Client: The target is acyl carrier protein from Streptomyces; the sequence may be one domain of it.
Target sequence: MSIPPEYLPDSIDQVDPAAVLAMVSEVLGIDVPVDGTFIGHGGDSFNAVVLIFRIHEAWGVEMDLLTVLNSTPNGIIQALNAALAEIQR
Starting nanobody: EVQLQASGGGLVQPGGSLRLSCAASGIPVYAYNMSWYRQAPGKQREVVATIRTNAKTEYQDSVEGRFTISRDMAKNTVYLQMNSLKPEDTAVYFCNAYRRLRDVENYWGQGTQVTVSS

This is the structural model for those sequences.
């Protein structure tokens, strides 16, 4: 089946920040604001490993443990987008 | 196994509304470019609306202002709200999931028929 050439989305994909925030909030069991680090919101290394696993399931990217622990949710989003951009080159 | 299940089609009068649903399994919809395509008899399949991984939405000119694409992350479902339907919107509508990471992933669902007739 051919796809019409009129429109094909650009595959330079940034993540939806809301999806990442929801994922972080689910892992930590709280509503997480965009500021404050993962560890500062009470995240431990087990929480971080769970988040890393879920990010890998969703986007095929393996995040670094220390990066996750020491980043704000925005920092996690930025690192994830950077990793996705590198894979897509 | 990735499955995209499209539903919500039907027969409607001009000016009417329908909401299409695409329930996904095997992939999270928020990690893919999710699109609705349509194909009228004897015509090529054409893209109608896309919601990108960053939530940006894009529409074919002929449907902009009338159709709205959205997604529900909890239900892992993509919607197409179709308002002010016209006979030229008559087609089989297909859900598509696309992304390019290390390789190209391109999944298609079964179609759902939309018929706009007086």
């Amino acid at each position: 089946m051919s796809i019409p050439p009129e429109y094909l989305p650009d595959s330079i994909d940034q993540v939806d920040p809301a999806a990442v925030l929801a994922m972080v909030s689910e892992v930590l069991g709280i509503d997480v604001p965009v500021d404050g680090t993962f560890i500062g919101h009470g995240g431990d290394s087990f929480n971080a490993v769970v988040l890393i696993f879920r990010i890998h399931e969703a986007w095929g990217v393996e995040m670094d443990l220390l990066t996750v622990l020491n980043s704000t949710p925005n920092g996690i989003i930025q690192a994830l987008n950077a990793a996705l951009a590198e894979i897509q080159r | 196994e990735v499955q995209l299940q499209a539903s919500g089609g039907g027969l409607v009068q001009p000016g009417g509304s329908l909401r299409l649903s695409c329930a996904a399994s095997g992939i999270p919809v928020y990690a893919y470019n999710m699109s609705w395509y349509r194909q009228a008899p004897g015509k090529q399949r054409e893209v109608v609306a896309t919601i990108r991984t960053n939530a940006k939405t894009e529409y074919q000119d002929s449907v902009e202002g009338r159709f709205t694409i959205s997604r529900d992350m909890a239900k892992n479902t993509v919607y197409l709200q179709m308002n002010s339907l016209k006979p030229e919107d008559t087609a089989v509508y297909f859900c598509n999931a696309y992304r390019r990471l290390r390789d190209v992933e391109n999944y298609w669902g079964q179609g759902t028929q939309v018929t706009v007739s007086s």
All structures and binding effects discussed here are computed, not measured.

Client: Numbering sequentially along each chain, the first candidate carries N33H in CDR1 and N106D in CDR3. Asn33 packs against target Pro9, while Asn106 has no steady contact. What happens?

Consultant: Predicted affinity is higher, so both mutations are carried forward. His33 now packs on target Leu8 and Asp13 and hydrogen-bonds to Asp13; Asp106 only grazes Met1 and Ser2. The new bond to an acidic residue probably helps, though the pair was not separated.

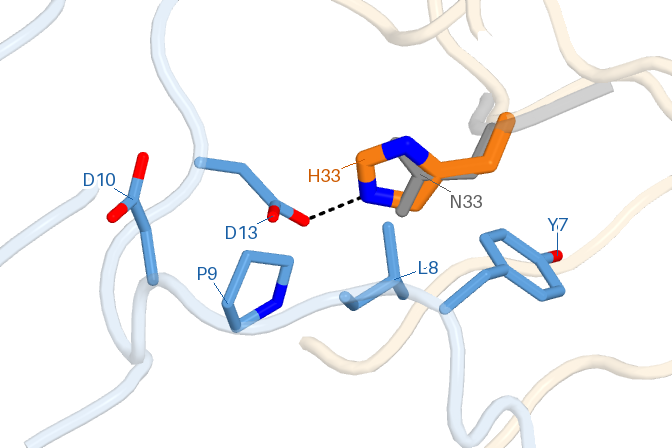
Close-up of N33H, with the old side chain gray, the new one orange and target residues including Leu8, Pro9 and Asp13 blue. These views use one predicted model apiece and draw its polar contacts as dashes; the discussion ignores those that don't recur across predictions.

Client: Next, Y30M with A31W, both in CDR1. Tyr30 packs on target Ala19, Met23, Ala58 and Trp59, and its neighbour Ala31 also rests on Trp59. Does a different hydrophobic pairing work?

Consultant: Predicted affinity is far lower, and the current lead stays. The model finds no placement it can trust for either new side chain. One plausible reason is size: Trp is much bulkier than the Ala it replaces. The candidate cannot say which mutation does the harm.

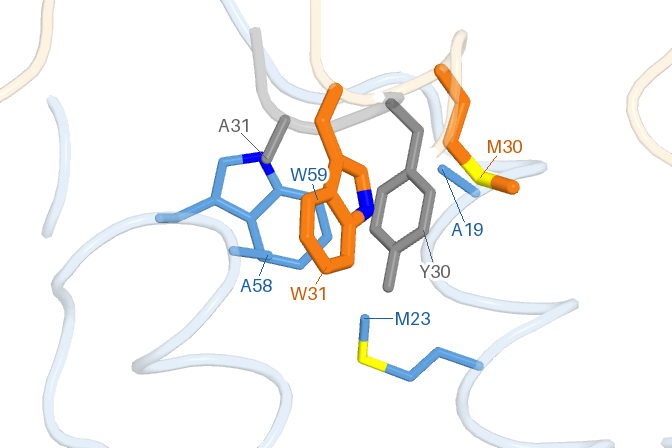
Close-up of Y30M and A31W beside target Ala19, Met23, Ala58 and Trp59.

Client: What about Y30D, which puts a charge where Tyr30 meets that same group of target residues, together with S35R? Ser35, also in CDR1, has no steady contact.

Consultant: This candidate is dropped, its predicted affinity far lower than the lead's. Neither Asp30 nor Arg35 settles into a reliable position. Asp is small and charged, a likely mismatch for the largely nonpolar surface that Tyr30 covers, but Arg35 may share the blame.

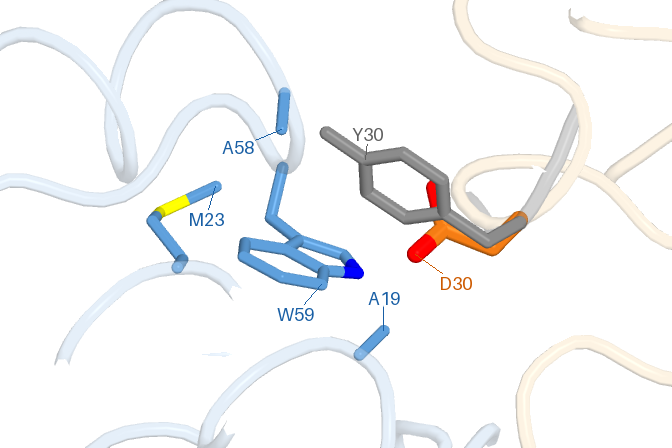
Close-up of Y30D, laid onto the earlier design's pose, with target Ala19, Met23, Ala58 and Trp59.

Client: Now T50S in CDR2 and N96D in CDR3. Thr50 packs on target Tyr7; Asn96 touches nothing steadily. Is so small a trim at position 50 tolerated?

Consultant: Not in this combination: predicted affinity is far lower, and the lead is unchanged. Ser50 loses Tyr7, while Asp96 comes up against target Ile3. His33 also stops packing on Asp13, and Ala55 on Asp16. A charge against nonpolar Ile3 looks unfavorable, though the smaller Ser50 could contribute.

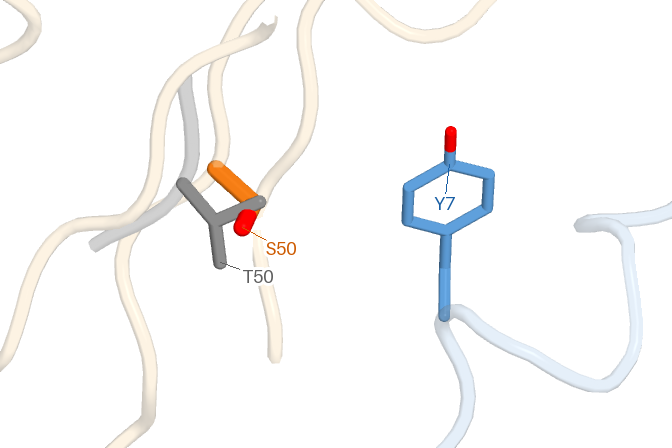
Close-up of T50S beside target Tyr7.

Client: A single mutation, then: Y98R in CDR3. Tyr98 packs on target Leu8. Could a long, charged side chain take over?

Consultant: It does not appear so. Predicted affinity is far lower, with no dependable position for Arg98, and Tyr98 is kept. Leu8 offers a nonpolar surface, which probably suits an aromatic ring better than a positive charge.

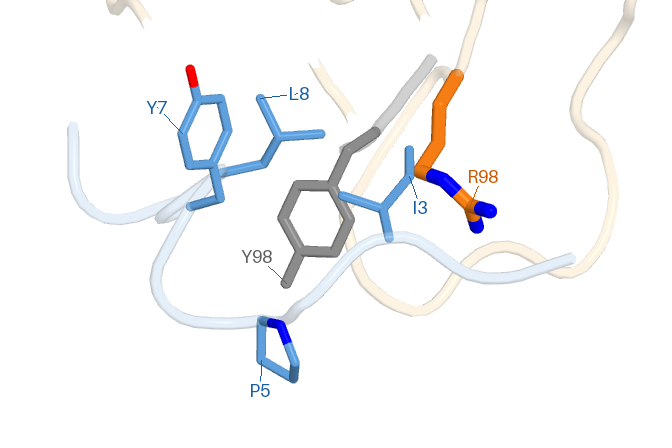
Close-up of Y98R, with target Ile3, Pro5, Tyr7 and Leu8.

Client: Consider H33V with R52K. His33 packs on target Leu8 and Asp13 and hydrogen-bonds to Asp13. Arg52, in CDR2, makes only light contact with Leu8 and Pro9.

Consultant: Both are rejected, with predicted affinity far lower. Val33 packs on Pro9 alone, and Lys52 has no steady contact. Tyr98 gains Pro9, but Tyr30 loses Ala58 and Ala55 loses Asp16. Val's side chain cannot hydrogen-bond to Asp13, a likely part of the cost; the share due to Lys52 is unknown.

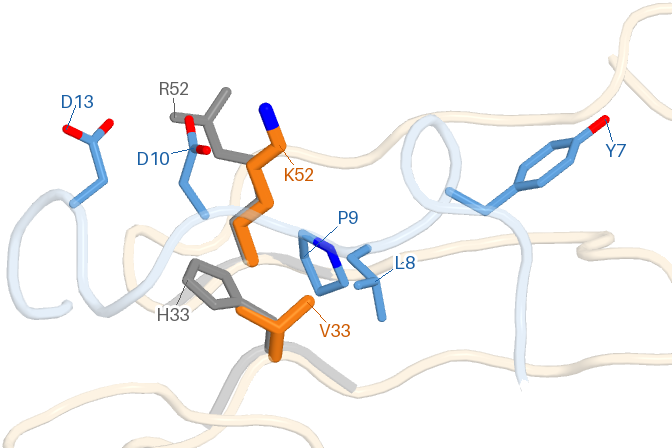
Close-up of H33V and R52K, with target residues including Leu8, Pro9 and Asp13.

Client: N54D changes CDR2 alone. Asn54 packs on target Gln14 and pairs with it backbone to backbone. What does a negative charge do here?

Consultant: Predicted affinity is higher, and Asp54 joins the current lead. Yet its listed contacts are the same as before: the packing on Gln14 and the backbone pairing both remain. The contacts therefore don't explain the gain.

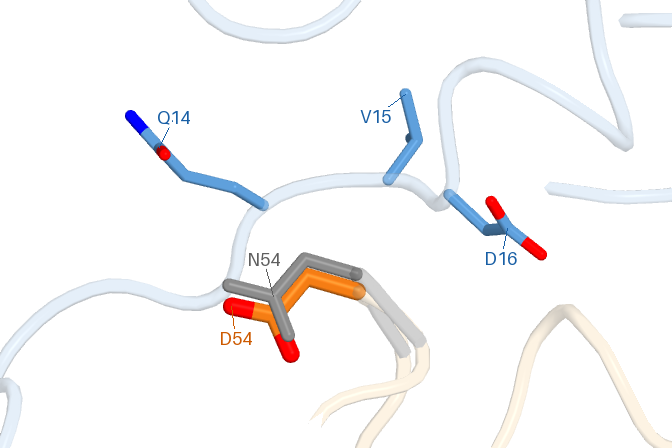
Close-up of N54D, with target Gln14, Val15 and Asp16.

Client: Y59N, also in CDR2, replaces a ring that just brushes target Tyr7. Is that ring needed?

Consultant: Apparently not much: predicted affinity is essentially unchanged, and the lead keeps Tyr59. Asn59 makes the same faint contact, although Thr50 no longer packs on Tyr7. With so little touching the target at position 59, a small effect is reasonable.

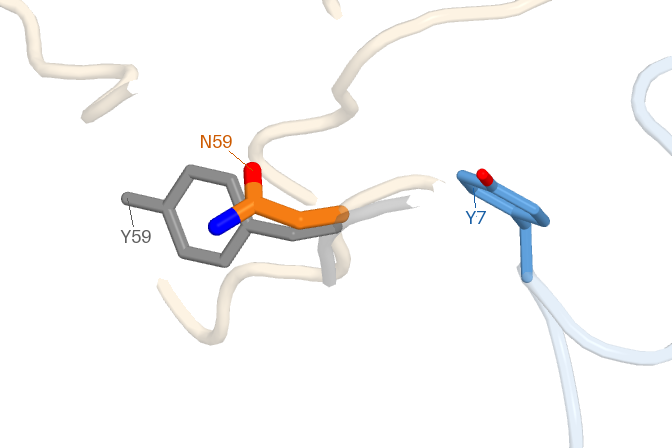
Close-up of Y59N beside target Tyr7.

Client: The next candidate pairs E58V in CDR2 with R100N in CDR3. Glu58 packs on target Tyr7. Arg100 has more to lose: a salt bridge and packing with Asp13, plus hydrogen bonds with Ser11 and Asp13.

Consultant: Even so, predicted affinity is higher, and both mutations enter the lead. Val58 still packs on Tyr7, while Asn100 only skims Asp13 and Gln88. Elsewhere, Tyr30 regains Met23, His33 adds Pro9, and Arg52 hydrogen-bonds to the backbone of Glu6. An uncharged Val may suit the Tyr7 ring better than Glu, but the two effects cannot be separated.

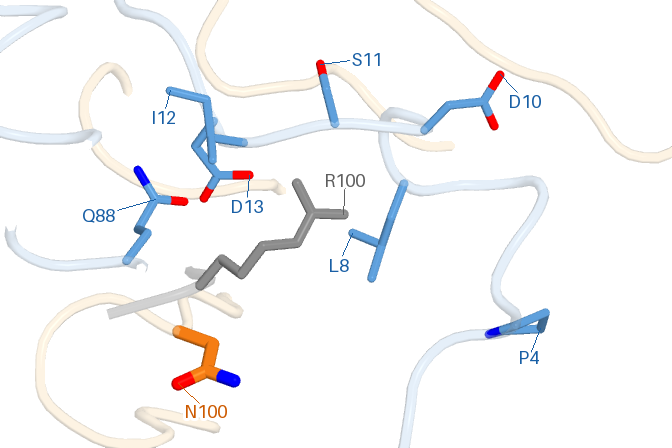
Close-up of R100N, with target residues including Ser11, Asp13 and Gln88.

Client: R99L in CDR3 is next. The Arg99 side chain hydrogen-bonds to the backbone of target Ala58. Can a hydrophobic residue replace it?

Consultant: Predicted affinity is far lower, so Arg99 stays. Leu99 has no position the model trusts. Its side chain cannot hydrogen-bond, which probably accounts for at least some of the loss.

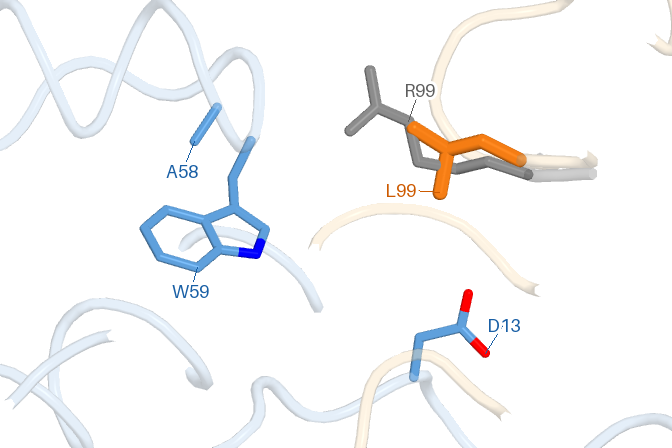
Close-up of R99L, with target Asp13, Ala58 and Trp59.

Client: And D54T with Y98K? Asp54 packs on and backbone-pairs with target Gln14; Tyr98 now packs on Ile3 as well as Leu8.

Consultant: The lead survives this one too, as predicted affinity is far lower. Neither replacement is placed with confidence. Lys98 brings a positive charge to a nonpolar site, as Arg98 did, and that may be the problem. What Thr54 does by itself remains open.

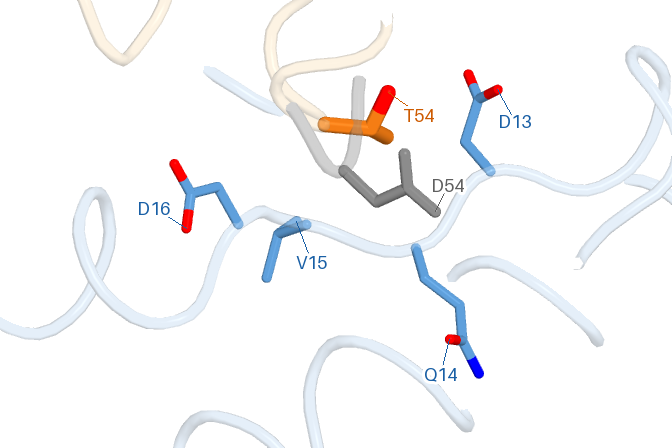
Close-up of D54T, with target Asp13, Gln14, Val15 and Asp16.

Client: Y30F removes only a hydroxyl from the ring that packs on target Ala19, Met23 and Trp59. It comes with H33N, replacing the His that packs on Leu8, Pro9 and Asp13 and hydrogen-bonds to Asp13.

Consultant: Predicted affinity is far lower, and neither is adopted. Phe30 keeps Ala19 and Trp59, trading Met23 for Ala58. Asn33 keeps the hydrogen bond to Asp13 but none of the packing. Thr50 also leaves Tyr7, and Arg52 loses its bond to Glu6. Losing the His ring's packing is a plausible cause, though Phe30 is not cleared.

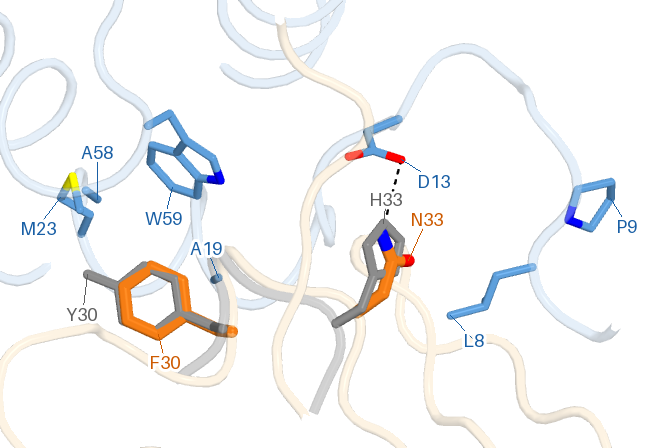
Close-up of Y30F and H33N, with target residues including Leu8, Asp13, Ala19 and Trp59.

Client: T53Y and Y59F, both in CDR2. The Thr53 side chain hydrogen-bonds to the backbone of target Gln14, and its backbone pairs with Asp16. Tyr59 just brushes Tyr7. Does more surface at position 53 help?

Consultant: More contact does not mean better here: predicted affinity is far lower, and the lead holds. Tyr53 packs on Ile12, Gln14 and Val15 and hydrogen-bonds to Asp13, while the backbone at Phe59 bonds to Tyr7. However, the pairing with Asp16 is gone, and His33 loses Asp13. The bulkier Tyr53 may disturb those contacts.

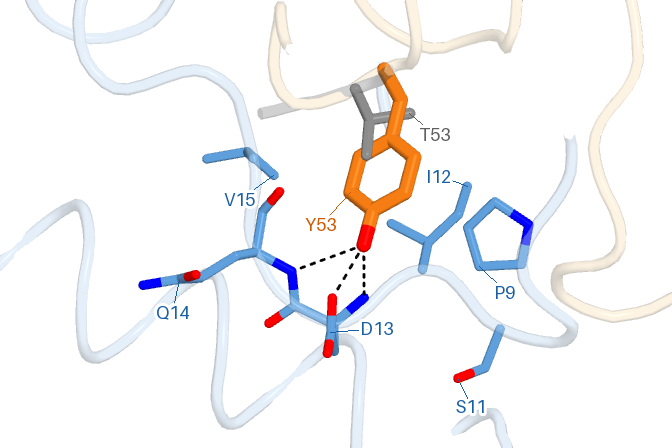
Close-up of T53Y, with target residues including Ile12, Asp13, Gln14 and Val15.

Client: S35D tests CDR1 position 35 alone. Ser35 only grazes target Ile3. Is there room for a charge?

Consultant: Predicted affinity is far lower, and Ser35 is retained. Asp35 has no steady contact, and the whole binding pose shifts: His33 loses Leu8 and Pro9, and Val47 loses Pro4. A charge near nonpolar Ile3 is probably unwelcome.

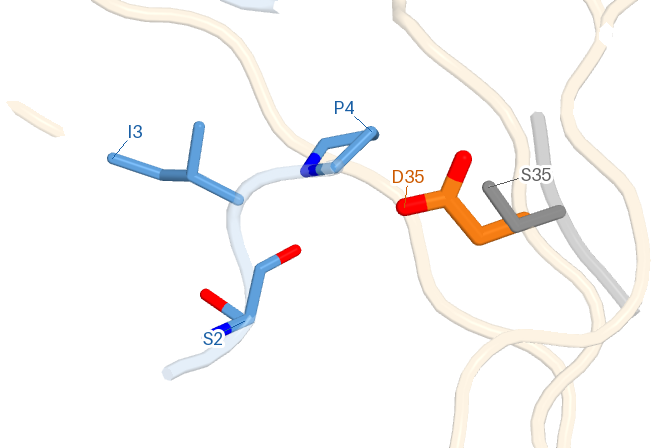
Close-up of S35D, with target Ser2, Ile3 and Pro4.

Client: A55T in CDR2 and N100E in CDR3 come together. Ala55 packs on target Asp16; Asn100 lightly touches Asp13 and Gln88.

Consultant: Both are turned away, with predicted affinity far lower. The model gives no reliable position for Thr55 or Glu100. Glu beside acidic Asp13 should meet repulsion, a likely contributor, but the larger Thr55 may matter too.

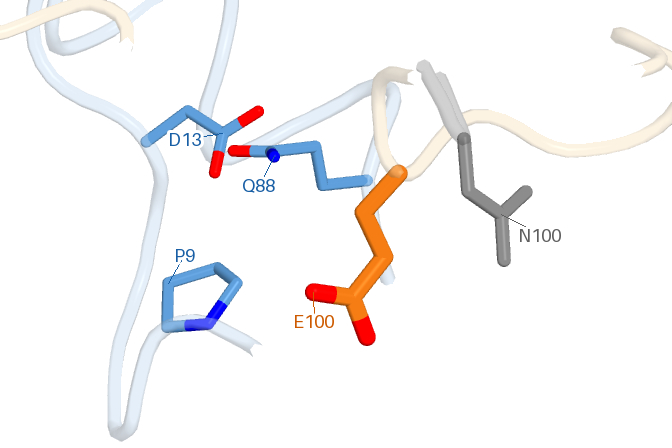
Close-up of N100E, with target Pro9, Asp13 and Gln88.

Client: Y98G strips away the side chain that packs on target Ile3 and Leu8. D106T accompanies it, at a CDR3 position that hardly meets Met1.

Consultant: Predicted affinity is lower, though not drastically, and the lead stands. Gly98 just grazes Leu8, and Thr106 has no steady contact. His33 also loses Leu8, and Arg52 its bond to Glu6. Losing the aromatic ring is the likelier cause, since position 106 touches so little.

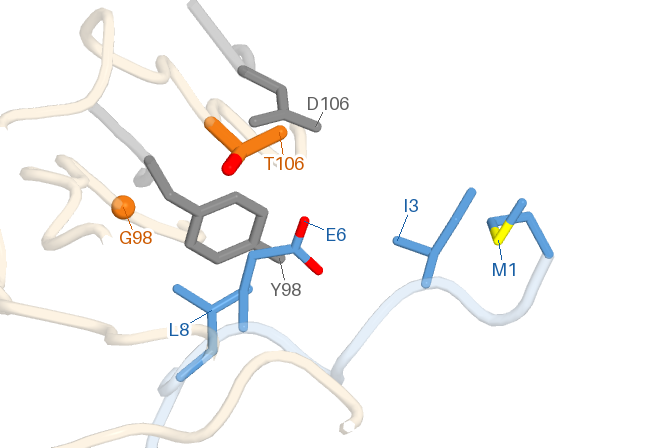
Close-up of Y98G and D106T, with target Met1, Ile3, Glu6 and Leu8.

Client: H33F keeps a ring at position 33, where His33 packs on target Leu8, Pro9 and Asp13 and hydrogen-bonds to Asp13. With it comes V58M, at the Val that packs on Tyr7.

Consultant: Predicted affinity is far lower; His33 and Val58 remain. Neither new side chain is confidently placed. Phe cannot hydrogen-bond to Asp13 through its side chain, which may explain part of the drop, but Met58 is a confounder.

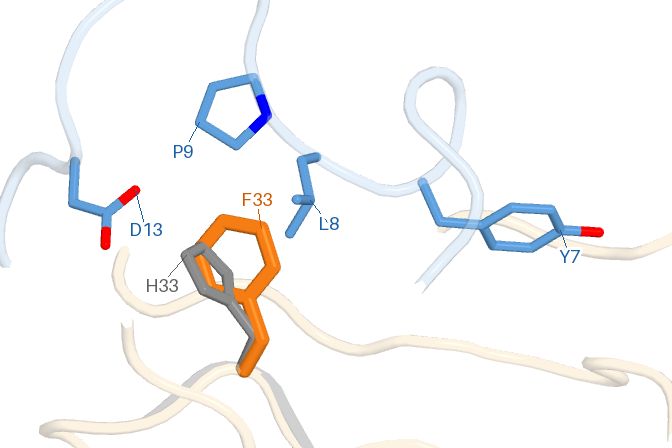
Close-up of H33F, laid onto the earlier design's pose, with target Tyr7, Leu8, Pro9 and Asp13.

Client: R52Y stands alone in CDR2. The Arg52 side chain now hydrogen-bonds to the backbone of target Glu6, Tyr7 and Leu8, and packs on Leu8 and Pro9.

Consultant: Predicted affinity is far lower, and Arg52 is kept. Tyr52 retains only the packing on Pro9. His33 also gives up Leu8 and Asp13, although it finds the backbone of Ser11. The loss of Arg52's hydrogen bonds is a likely reason.

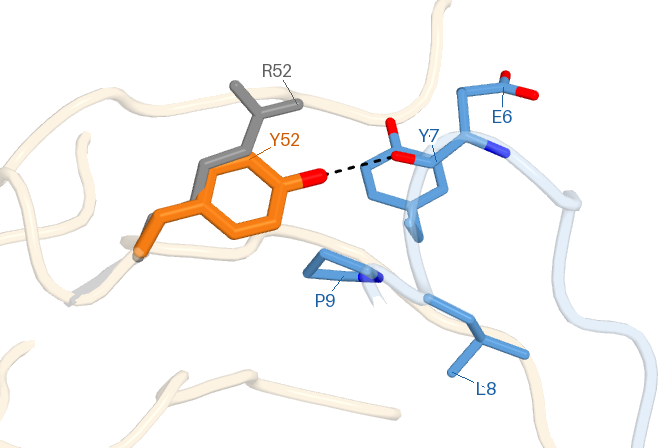
Close-up of R52Y, with target Glu6, Tyr7, Leu8 and Pro9.

Client: Finally, P28A in CDR1 and T53P in CDR2. Pro28 packs on target Ala58; Thr53 bonds to the Gln14 backbone through its side chain and to Asp16 through its own backbone.

Consultant: Predicted affinity is far lower, so neither is carried forward. Ala28 still packs on Ala58, and Pro53 keeps the Asp16 pairing but loses Gln14. The pose shifts, and His33 loses Leu8 and Asp13. Pro's side chain cannot hydrogen-bond, a probable factor.

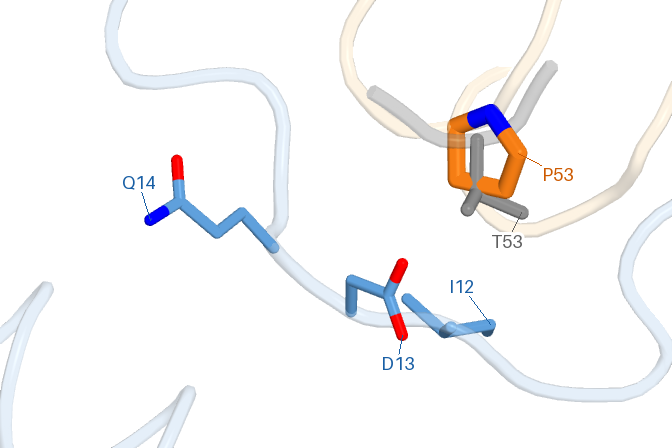
Close-up of T53P, with target Ile12, Asp13 and Gln14.

Client: Which design is best overall?

Consultant: The lead carrying N33H, N54D, E58V, R100N and N106D. Its predicted affinity is far higher than the starting design's.
Best design: EVQLQASGGGLVQPGGSLRLSCAASGIPVYAYHMSWYRQAPGKQREVVATIRTDAKTVYQDSVEGRFTISRDMAKNTVYLQMNSLKPEDTAVYFCNAYRNLRDVEDYWGQGTQVTVSS

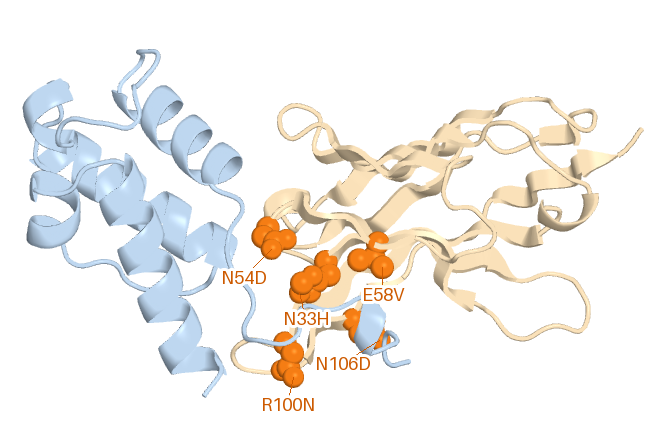
The whole final complex, target pale blue and binder pale orange, with the side chains that differ from the start as orange spheres.

Client: What, then, does this target want from a binder?

Consultant: The predictions favor an aromatic Tyr98 on target Ile3 and Leu8; Arg, Lys and Gly all do worse, with Arg tested alone. They favor Arg52 and Arg99, whose side chains hydrogen-bond to the target's backbone. At position 33, His combines packing with a bond to Asp13, and every replacement tried lowers predicted affinity, though always alongside another mutation. Tyr30 looks suited to the surface around Ala19, Met23 and Trp59, with the same caveat.

Keep Thr53, small enough to fit and able to reach Gln14, and small Ala55 by Asp16; their replacements were tested only in pairs. Asp54 is favored for reasons the contacts don't show. Val58 suits Tyr7, but its benefit is not separated from Asn100's. Position 59 tolerates Asn.

Avoid a charge at position 35, where Asp alone is harmful, and be wary of negative charge near Asp13. Above all, don't count contacts: a bulky residue can add several while disturbing better ones.